The target was a bacterial Uma2 family endonuclease, or possibly one domain of it, with the sequence: MAVQHARHFRFTVEQYQRLAHEGYIAPDARVELIDGEIVEMSPIGERHNAVVDGITELLFERLGATVSLRIQGSVRLTEEIAPHPDISVMRRREDRYASGLPRPKDILLIIEVADSSLVFDRDEKALRYARYGIVEYWLVDLTHNVVLVHTDPTPEGYRSIEIRRRDDSWNPRSLPSLTVSGKDIFG

The starting design was a 67-residue minibinder with the sequence: RRRSSGRTVVVGLRSSAGVVAQLELPEDATLDELIAEVEELRRLPEVPRDMRVSSPAAPKRVYRARQ

Predicted structure:
């Protein structure tokens, strides 16, 4: 079979949302919209779930209503890109974003938990977040038990990537009163 | 323009039972036209009623939009 060269229908975020609302995307589908294409997300395991749950609890306990949290839900980077991060920490809004998906200017921190590492996929995601102005992105690498803290986004990528280990403590740049430790994340 | 040079685009389809298919459309097809074609497919007895839009995959079946 020759390599597929078919062009794919390019969905906007609005079209993608309409498909979901009208029942044309499976309700239990783990998908996101990337460059106009519906893409399946990688399977997740028990440790991934446990780490996301633990971080969610920590953020809720320490930040409360000072932010809005979105867990396993979509945000909008462009008119054709709506990723589905594990955790998005957003500026507090009265409507909790009922009127529309959060955009980069609304987002204080994205956290993704990775239980496997296809380097290309991880690099593309970080580049995408940086290109569209996500001010801070944490990749929680369960294989190596580190957090890669990405800051200073540019169209070519993040200028700063700092490694945080289990014994480290640090503060998100956007949330300087919040102290997080690697032990909070990895146990 | 309703049609261009005869080029097409594809949309991935999948059922809950795991049937994987593609729907081929004119490249200038609208979302309404895409949805109408899915509804027409769902009416065929050999097509699962829960056929839905999904990520592209190597299909076992290829459907083409009607005129």
């Amino acid at each position: 079979m020759a390599v597929q060269h078919a062009r794919h229908f390019r969905f906007t975020v609005e079209q993608y949302q309409r498909l979901a609302h009208e029942g044309y995307i499976a309700p239990d589908a783990r998908v996101e919209l990337i460059d106009g294409e519906i893409v399946e997300m990688s399977p997740i395991g028990e440790r991934h779930n446990a780490v996301v749950d633990g971080i969610t609890e920590l953020l809720f306990e320490r930040l409360g209503a000072t932010v809005s949290l979105r867990i396993q839900g979509s945000v909008r980077l462009t008119e054709e890109i709506a990723p589905h991060p594990d955790i998005s920490v957003m500026r507090r809004r009265e409507d909790r974003y009922a009127s529309g998906l959060p955009r980069p200017k609304d987002i204080l921190l994205i956290i993704e938990v990775a239980d496997s590492s296809l380097v290309f996929d991880r690099d593309e995601k970080a580049l995408r977040y940086a290109r569209y102005g996500i001010v801070e992105y944490w990749l929680v690498d369960l294989t190596h038990n580190v957090v890669l803290v990405h800051t200073d986004p540019t169209p070519e990528g993040y200028r700063s990537i700092e490694i945080r280990r289990r014994d480290d403590s640090w503060n998100p740049r956007s949330l300087p009163s919040l102290t997080v430790s690697g032990k909070d994340i990895f146990g | 323009r309703r049609r261009s040079s005869g080029r097409t685009v594809v949309v991935g389809l999948r059922s809950s039972a795991g049937v994987v298919a593609q729907l081929e459309l004119p490249e200038d097809a609208t979302l309404d036209e895409l949805i109408a074609e899915v509804e027409e497919l769902r009416r065929l007895p050999e097509v699962p009623r829960d056929m839905r839009v999904s990520s592209p995959a190597a299909p076992k079946r290829v459907y083409r939009a009607r005129q």

The site combined an extended stretch of the target, A6 to F11, with a helix bearing Q15, R18 and L19, a loop around Y24 and a strand containing V39 and E40. The binder's first strand paired with the extended stretch through backbone hydrogen bonds, while its first helix laid nonpolar side chains against target F9, F11, L19 and Y24. No binding was measured; all structures and outcomes described here were predicted. Each mutant was built on, and compared with, the best design up to that point, termed the template.

The A65L mutant was predicted to parallel the template in binding. Binder position 65 lay in a loop, where neither alanine nor the larger leucine made lasting contact with the target. The added nonpolar surface apparently found no partner, and the change was not kept.

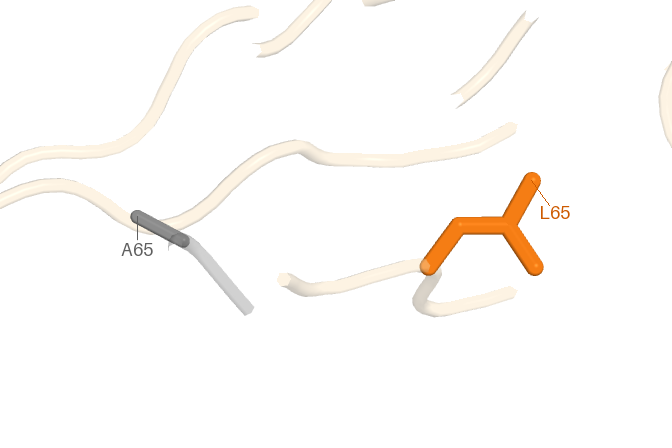
The binder's A65L change, with the old side chain in gray and the new in orange; target residues, blue in other close-ups, were too distant to draw. Here and below, any dashes link polar atoms that lie close in one sampled model; the text counts only contacts that most of the models share.

Computationally, the binder carrying G12D+K60I+A65L bound less favorably than the template. Aspartate gave position 12, in the binder's first strand, a hydrogen bond to target H8 that glycine had lacked. Positions 60, in the third strand, and 65 had no persistent target contact before or after. The contacts did not explain the decline, and the mutant was discarded.

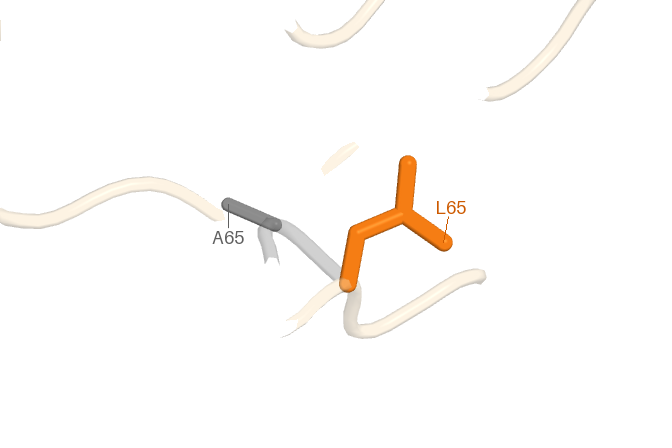
The binder's A65L change in the triple mutant, with no target residue near enough to draw.

R7S+R14Q+R42I did not appreciably move predicted binding. Serine removed a positive charge from binder position 7, close to the target's own R7, and glutamine gave up a marginal contact between binder R14 and target E40. In the first helix, I42 failed to reach target Y24 as the arginine had, and binder V38 also lost touch with that ring. Either these interactions mattered little or relief of repulsion offset their loss. The template stayed as it was.

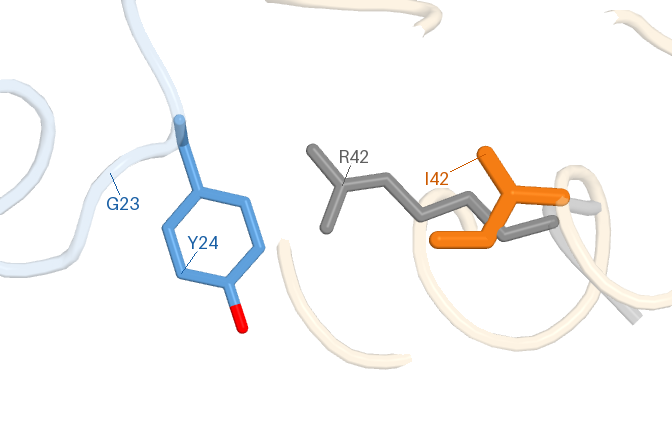
The binder's R42I change beside target G23 and Y24.

For R14N+E27S+R52A, the prediction was far worse binding, and the mutant could not be placed reliably on the target. In the template, binder E27 had formed a salt bridge with target R7, while binder R52 lay along target Y24, I25 and A26 and hydrogen-bonded to the backbone of G23. Serine lacks the charge for the first role and alanine the reach for the second. Binder R14 had only grazed target E40, so the other two changes, both in loops, were likelier causes, though neither was isolated. None was kept.

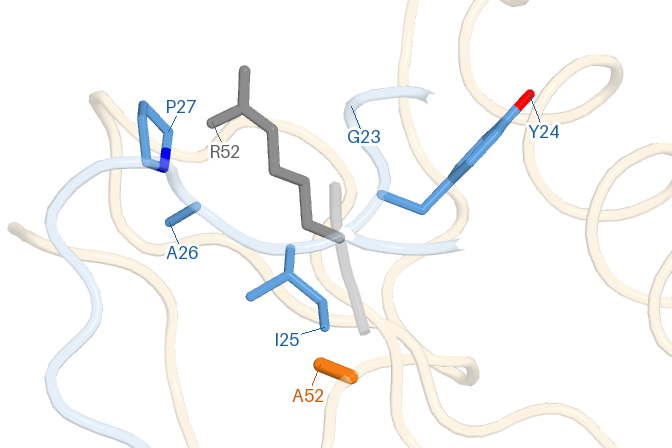
The binder's R52A change, overlaid on the template's pose, with target G23 to P27.

With R42Y, computed binding was essentially unchanged. The binder's arginine had rested against target Y24, whereas tyrosine only brushed it, so a neighboring aromatic ring did not produce close stacking. Together with the earlier isoleucine mutant, this suggested that the starting design depended little on the side chain at 42. Arginine was retained.

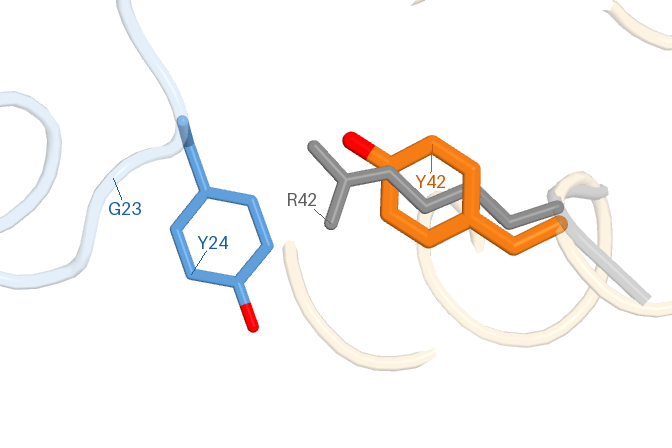
The binder's R42Y change beside target G23 and Y24.

The G12D+V20S+R61Y mutant outperformed the template in predicted binding and replaced it. Binder D12 again hydrogen-bonded to target H8, whose imidazole is a suitable donor for a carboxylate, while binder V10 lost contact with target A6. Neither position 20, in the second strand, nor 61, in the third, engaged the target steadily with its old or new residue. The hydrogen bond may have helped, but it had also appeared in a losing mutant, and no single change could be credited.

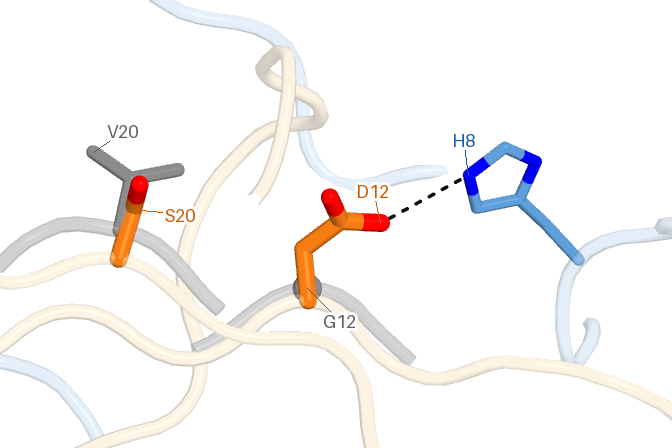
The binder's G12D and V20S changes, with target H8.

In the calculations, the binder carrying V10H+A29Y+L31W bound less well than the new template. Binder H10 preserved the strand pairing with target R7 and F9 and added a hydrogen bond to the R7 backbone, but lacked valine's packing against target H8. Binder Y29, like the loop alanine before it, scarcely reached target F9. In the first helix, W31 kept leucine's contacts with target Q15, R18 and L19 but not F11. Although binder L25 now met target F9, binder D32 lost its salt bridge to target R18, and binder I35 parted from target L19. The bulky indole may have unseated the helix, although it was not tested alone. The mutant was dropped.

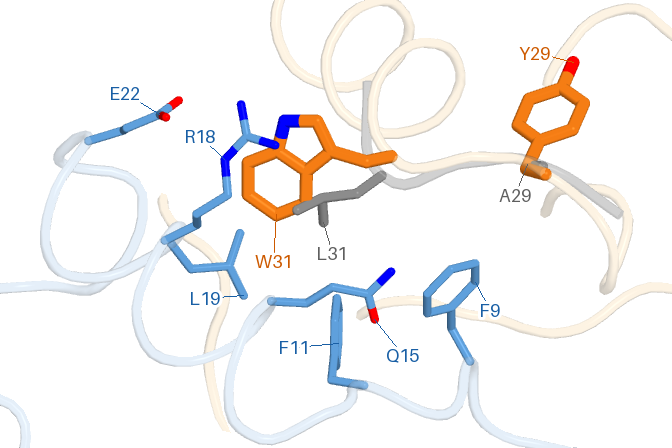
The binder's L31W and A29Y changes among target F9, F11, Q15, R18, L19 and E22.

Q22E+P48Q+D50S improved predicted binding, and all three changes were carried forward. None of the new residues held a contact with the target: E22, in the second strand, lost glutamine's slight touch on target H8, and positions 48 and 50, in the second helix, remained unengaged. Instead, the pose shifted. Binder Y61 settled against target Y24 and I25, and binder R14 formed a salt bridge with target E40. Meanwhile, binder R52 released target G23 and Y24, and binder V11 lost a contact with target F11. The benefit was presumably indirect, perhaps because replacing proline altered the backbone preferences ahead of the third strand, but the changes were not separated.

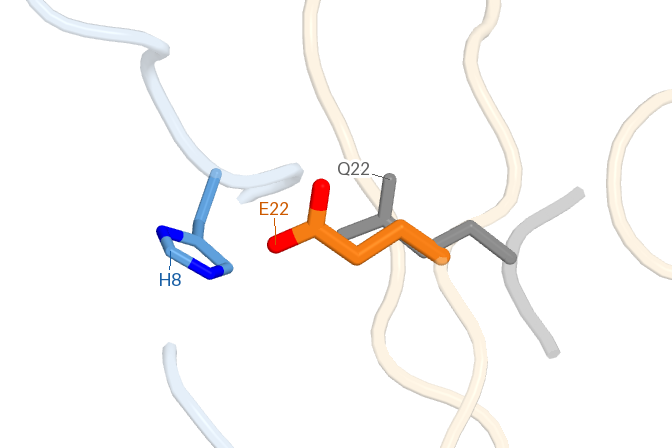
The binder's Q22E change, with target H8.

For V10L+E39F+Y61W, the computed verdict was much poorer binding, with no dependable arrangement of the complex. In the template, binder V10 had packed against target A6 and H8, E39 in the first helix had hydrogen-bonded to target Y24, and binder Y61 had covered target Y24 to A26. Leucine favors strands less than valine, phenylalanine cannot supply glutamate's hydrogen bond, and tryptophan needs more room than tyrosine. Any of these could have contributed, and the template stood.

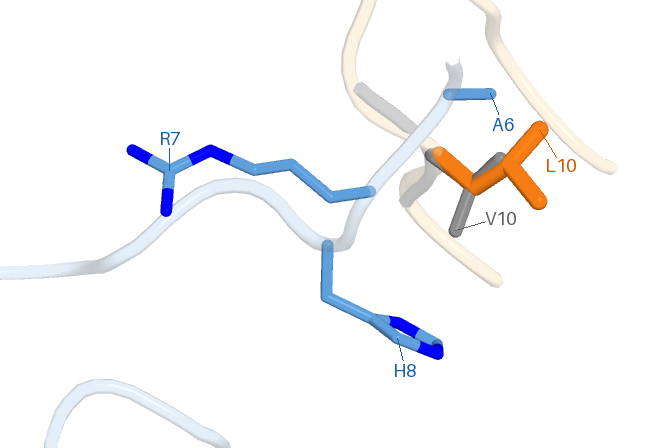
The binder's V10L change beside target A6, R7 and H8.

With D32W+Y61S+R66H, predicted binding was greatly weakened and the binder's placement became uncertain. Tryptophan removed the charge that had paired binder D32 with target R18, and serine removed the ring lying on the target's Y24 loop. Binder R66, in the terminal loop, had stretched along target E40 to P43, a span that histidine would probably cover less well. The loss could not be apportioned among the changes, and all were rejected.

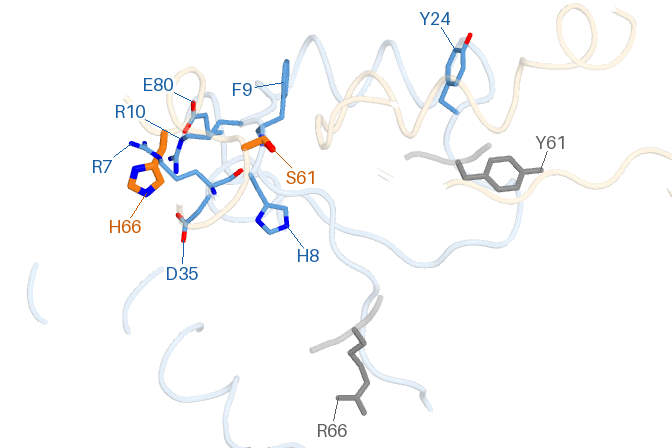
The binder's R66H and Y61S changes, overlaid on the template's pose, with target residues including R7, H8, F9 and Y24.

The V10M+A29I+Y61F mutant fell far short of the template in modelled binding, gave no trustworthy pose and was set aside. Methionine put a long, flexible side chain in the binder's paired strand, and isoleucine added bulk where alanine had just reached target F9. Phenylalanine kept the ring at 61 but lacked its hydroxyl. With three changes made together, the result did not establish that this hydroxyl was needed.

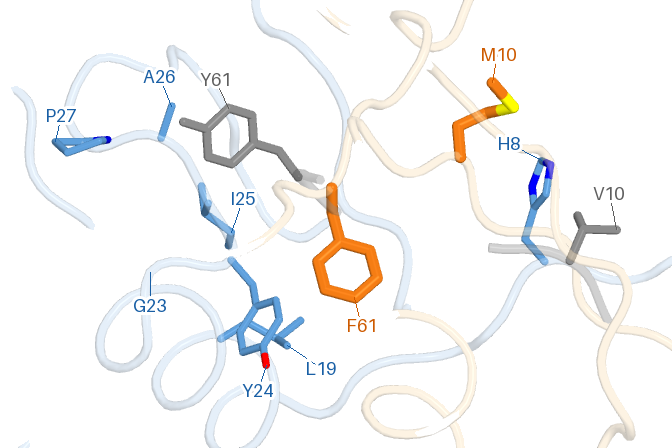
The binder's Y61F and V10M changes, with target H8, L19 and G23 to P27.

Computationally, the binder carrying V10I+Q48L+Y63A bound far less favorably than the template, and its contacts could not be assigned with confidence. Isoleucine preserved valine's branching at binder position 10, and binder Q48 had lacked a steady partner. Binder Y63, however, had extended from the terminal loop onto a nonpolar patch of target A29, V31 and I38. Removal of that ring was a plausible cause, though crowding at 10 could not be excluded. The template was kept.

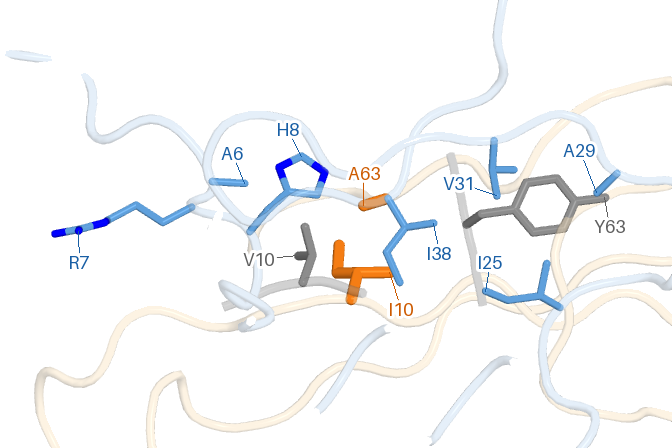
The binder's Y63A and V10I changes, overlaid on the template's pose, with target A6 to H8, I25, A29, V31 and I38.

V11L severely impaired predicted binding, left no well-defined complex and was not adopted. Binder V11 had packed against target F9, directly beside the strand pairing. Leucine is also nonpolar, but it is longer and branches farther from the backbone. Because this change was made alone, it implied that shape or strand preference mattered here beyond hydrophobicity.

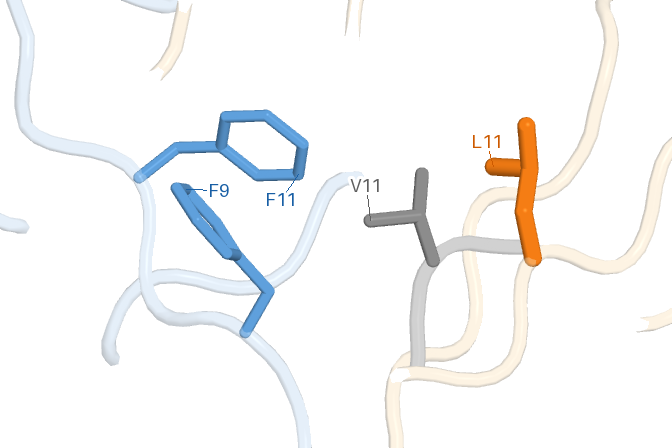
The binder's V11L change beside target F9 and F11.

For V9D+V10W+V62W, the prediction was far weaker binding, without a credible pose. Aspartate introduced a charge where binder V9 had rested on target R7, H8 and F9, and tryptophan greatly enlarged its neighbor. Binder V62, in the third strand, had fitted against target F11 and L19 while forming a backbone hydrogen bond with target Y24. Charge burial and crowding were both reasonable explanations, and none of the changes was retained.

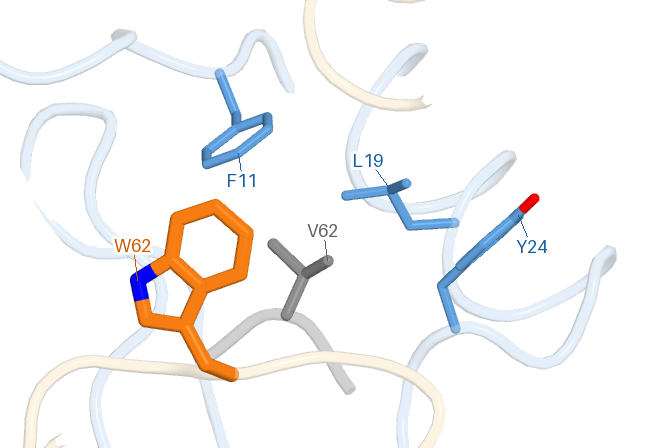
The binder's V62W change among target F11, L19 and Y24.

With K60I, computed binding improved on the template, and the change was kept. Binder K60 had only skimmed target Y24, and isoleucine made no lasting target contact, but binder R42 gained a hydrogen bond to the backbone of target G23. Isoleucine's preference for strands may have steadied the segment carrying Y61 and V62. The same change had been part of a losing mutant of the starting design, so its value possibly depended on the surrounding sequence or the shifted pose.

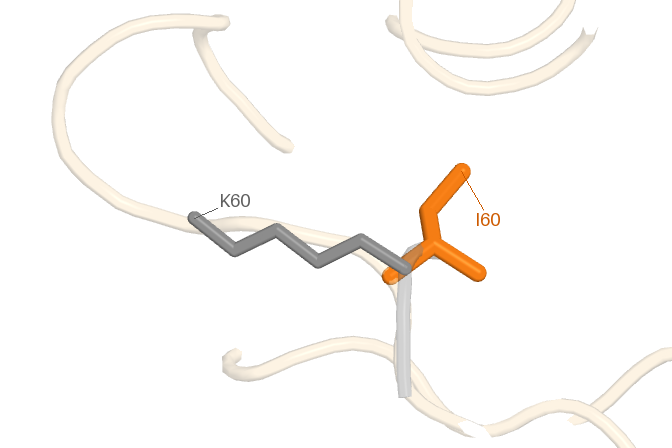
The binder's K60I change, with no target residue near enough to draw.

The best design overall thus carried G12D+V20S+Q22E+P48Q+D50S+K60I+R61Y. It was predicted to bind far better than the starting design, through a confidently modelled interface, and had the sequence: RRRSSGRTVVVDLRSSAGVSAELELPEDATLDELIAEVEELRRLPEVQRSMRVSSPAAPIYVYRARQ

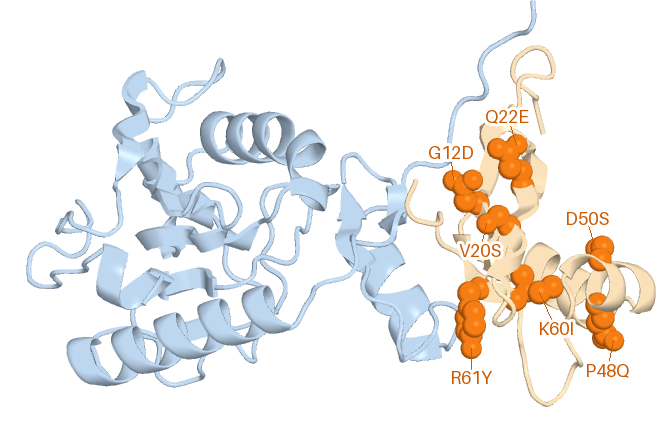
The final complex, with the target in pale blue, the binder in pale orange and side chains differing from the start as orange spheres.

Taken together, the predictions favored a binder that engaged three neighboring surfaces. Along target A6 to F9, they favored a paired strand with compact valines at binder positions 9 to 11, supported by binder D12 at target H8 and binder E27 at target R7. Across target F9, F11, L19 and Y24, they favored a helix presenting aliphatic L31, L34, I35 and V38, with the binder's acidic D32 and E39 meeting target R18 and Y24, respectively. From target Y24 to P43, they favored an extended binder segment with strand-forming I60 and V62, tyrosines at 61 and 63, and long arginines at 64 and 66. Within it, R64 formed a salt bridge with target E37 and backbone hydrogen bonds with target I38 and E40.

The predictions disfavored enlarging the binder's closely fitted aliphatic residues, stripping its interface tyrosines of their rings, and removing its paired acidic groups. Of these cautions, only that at position 11 rested on an isolated change; the others were inferred from combined mutants. The predicted gains came from preserving the closely packed residues while changing positions that had made little or no contact with the target.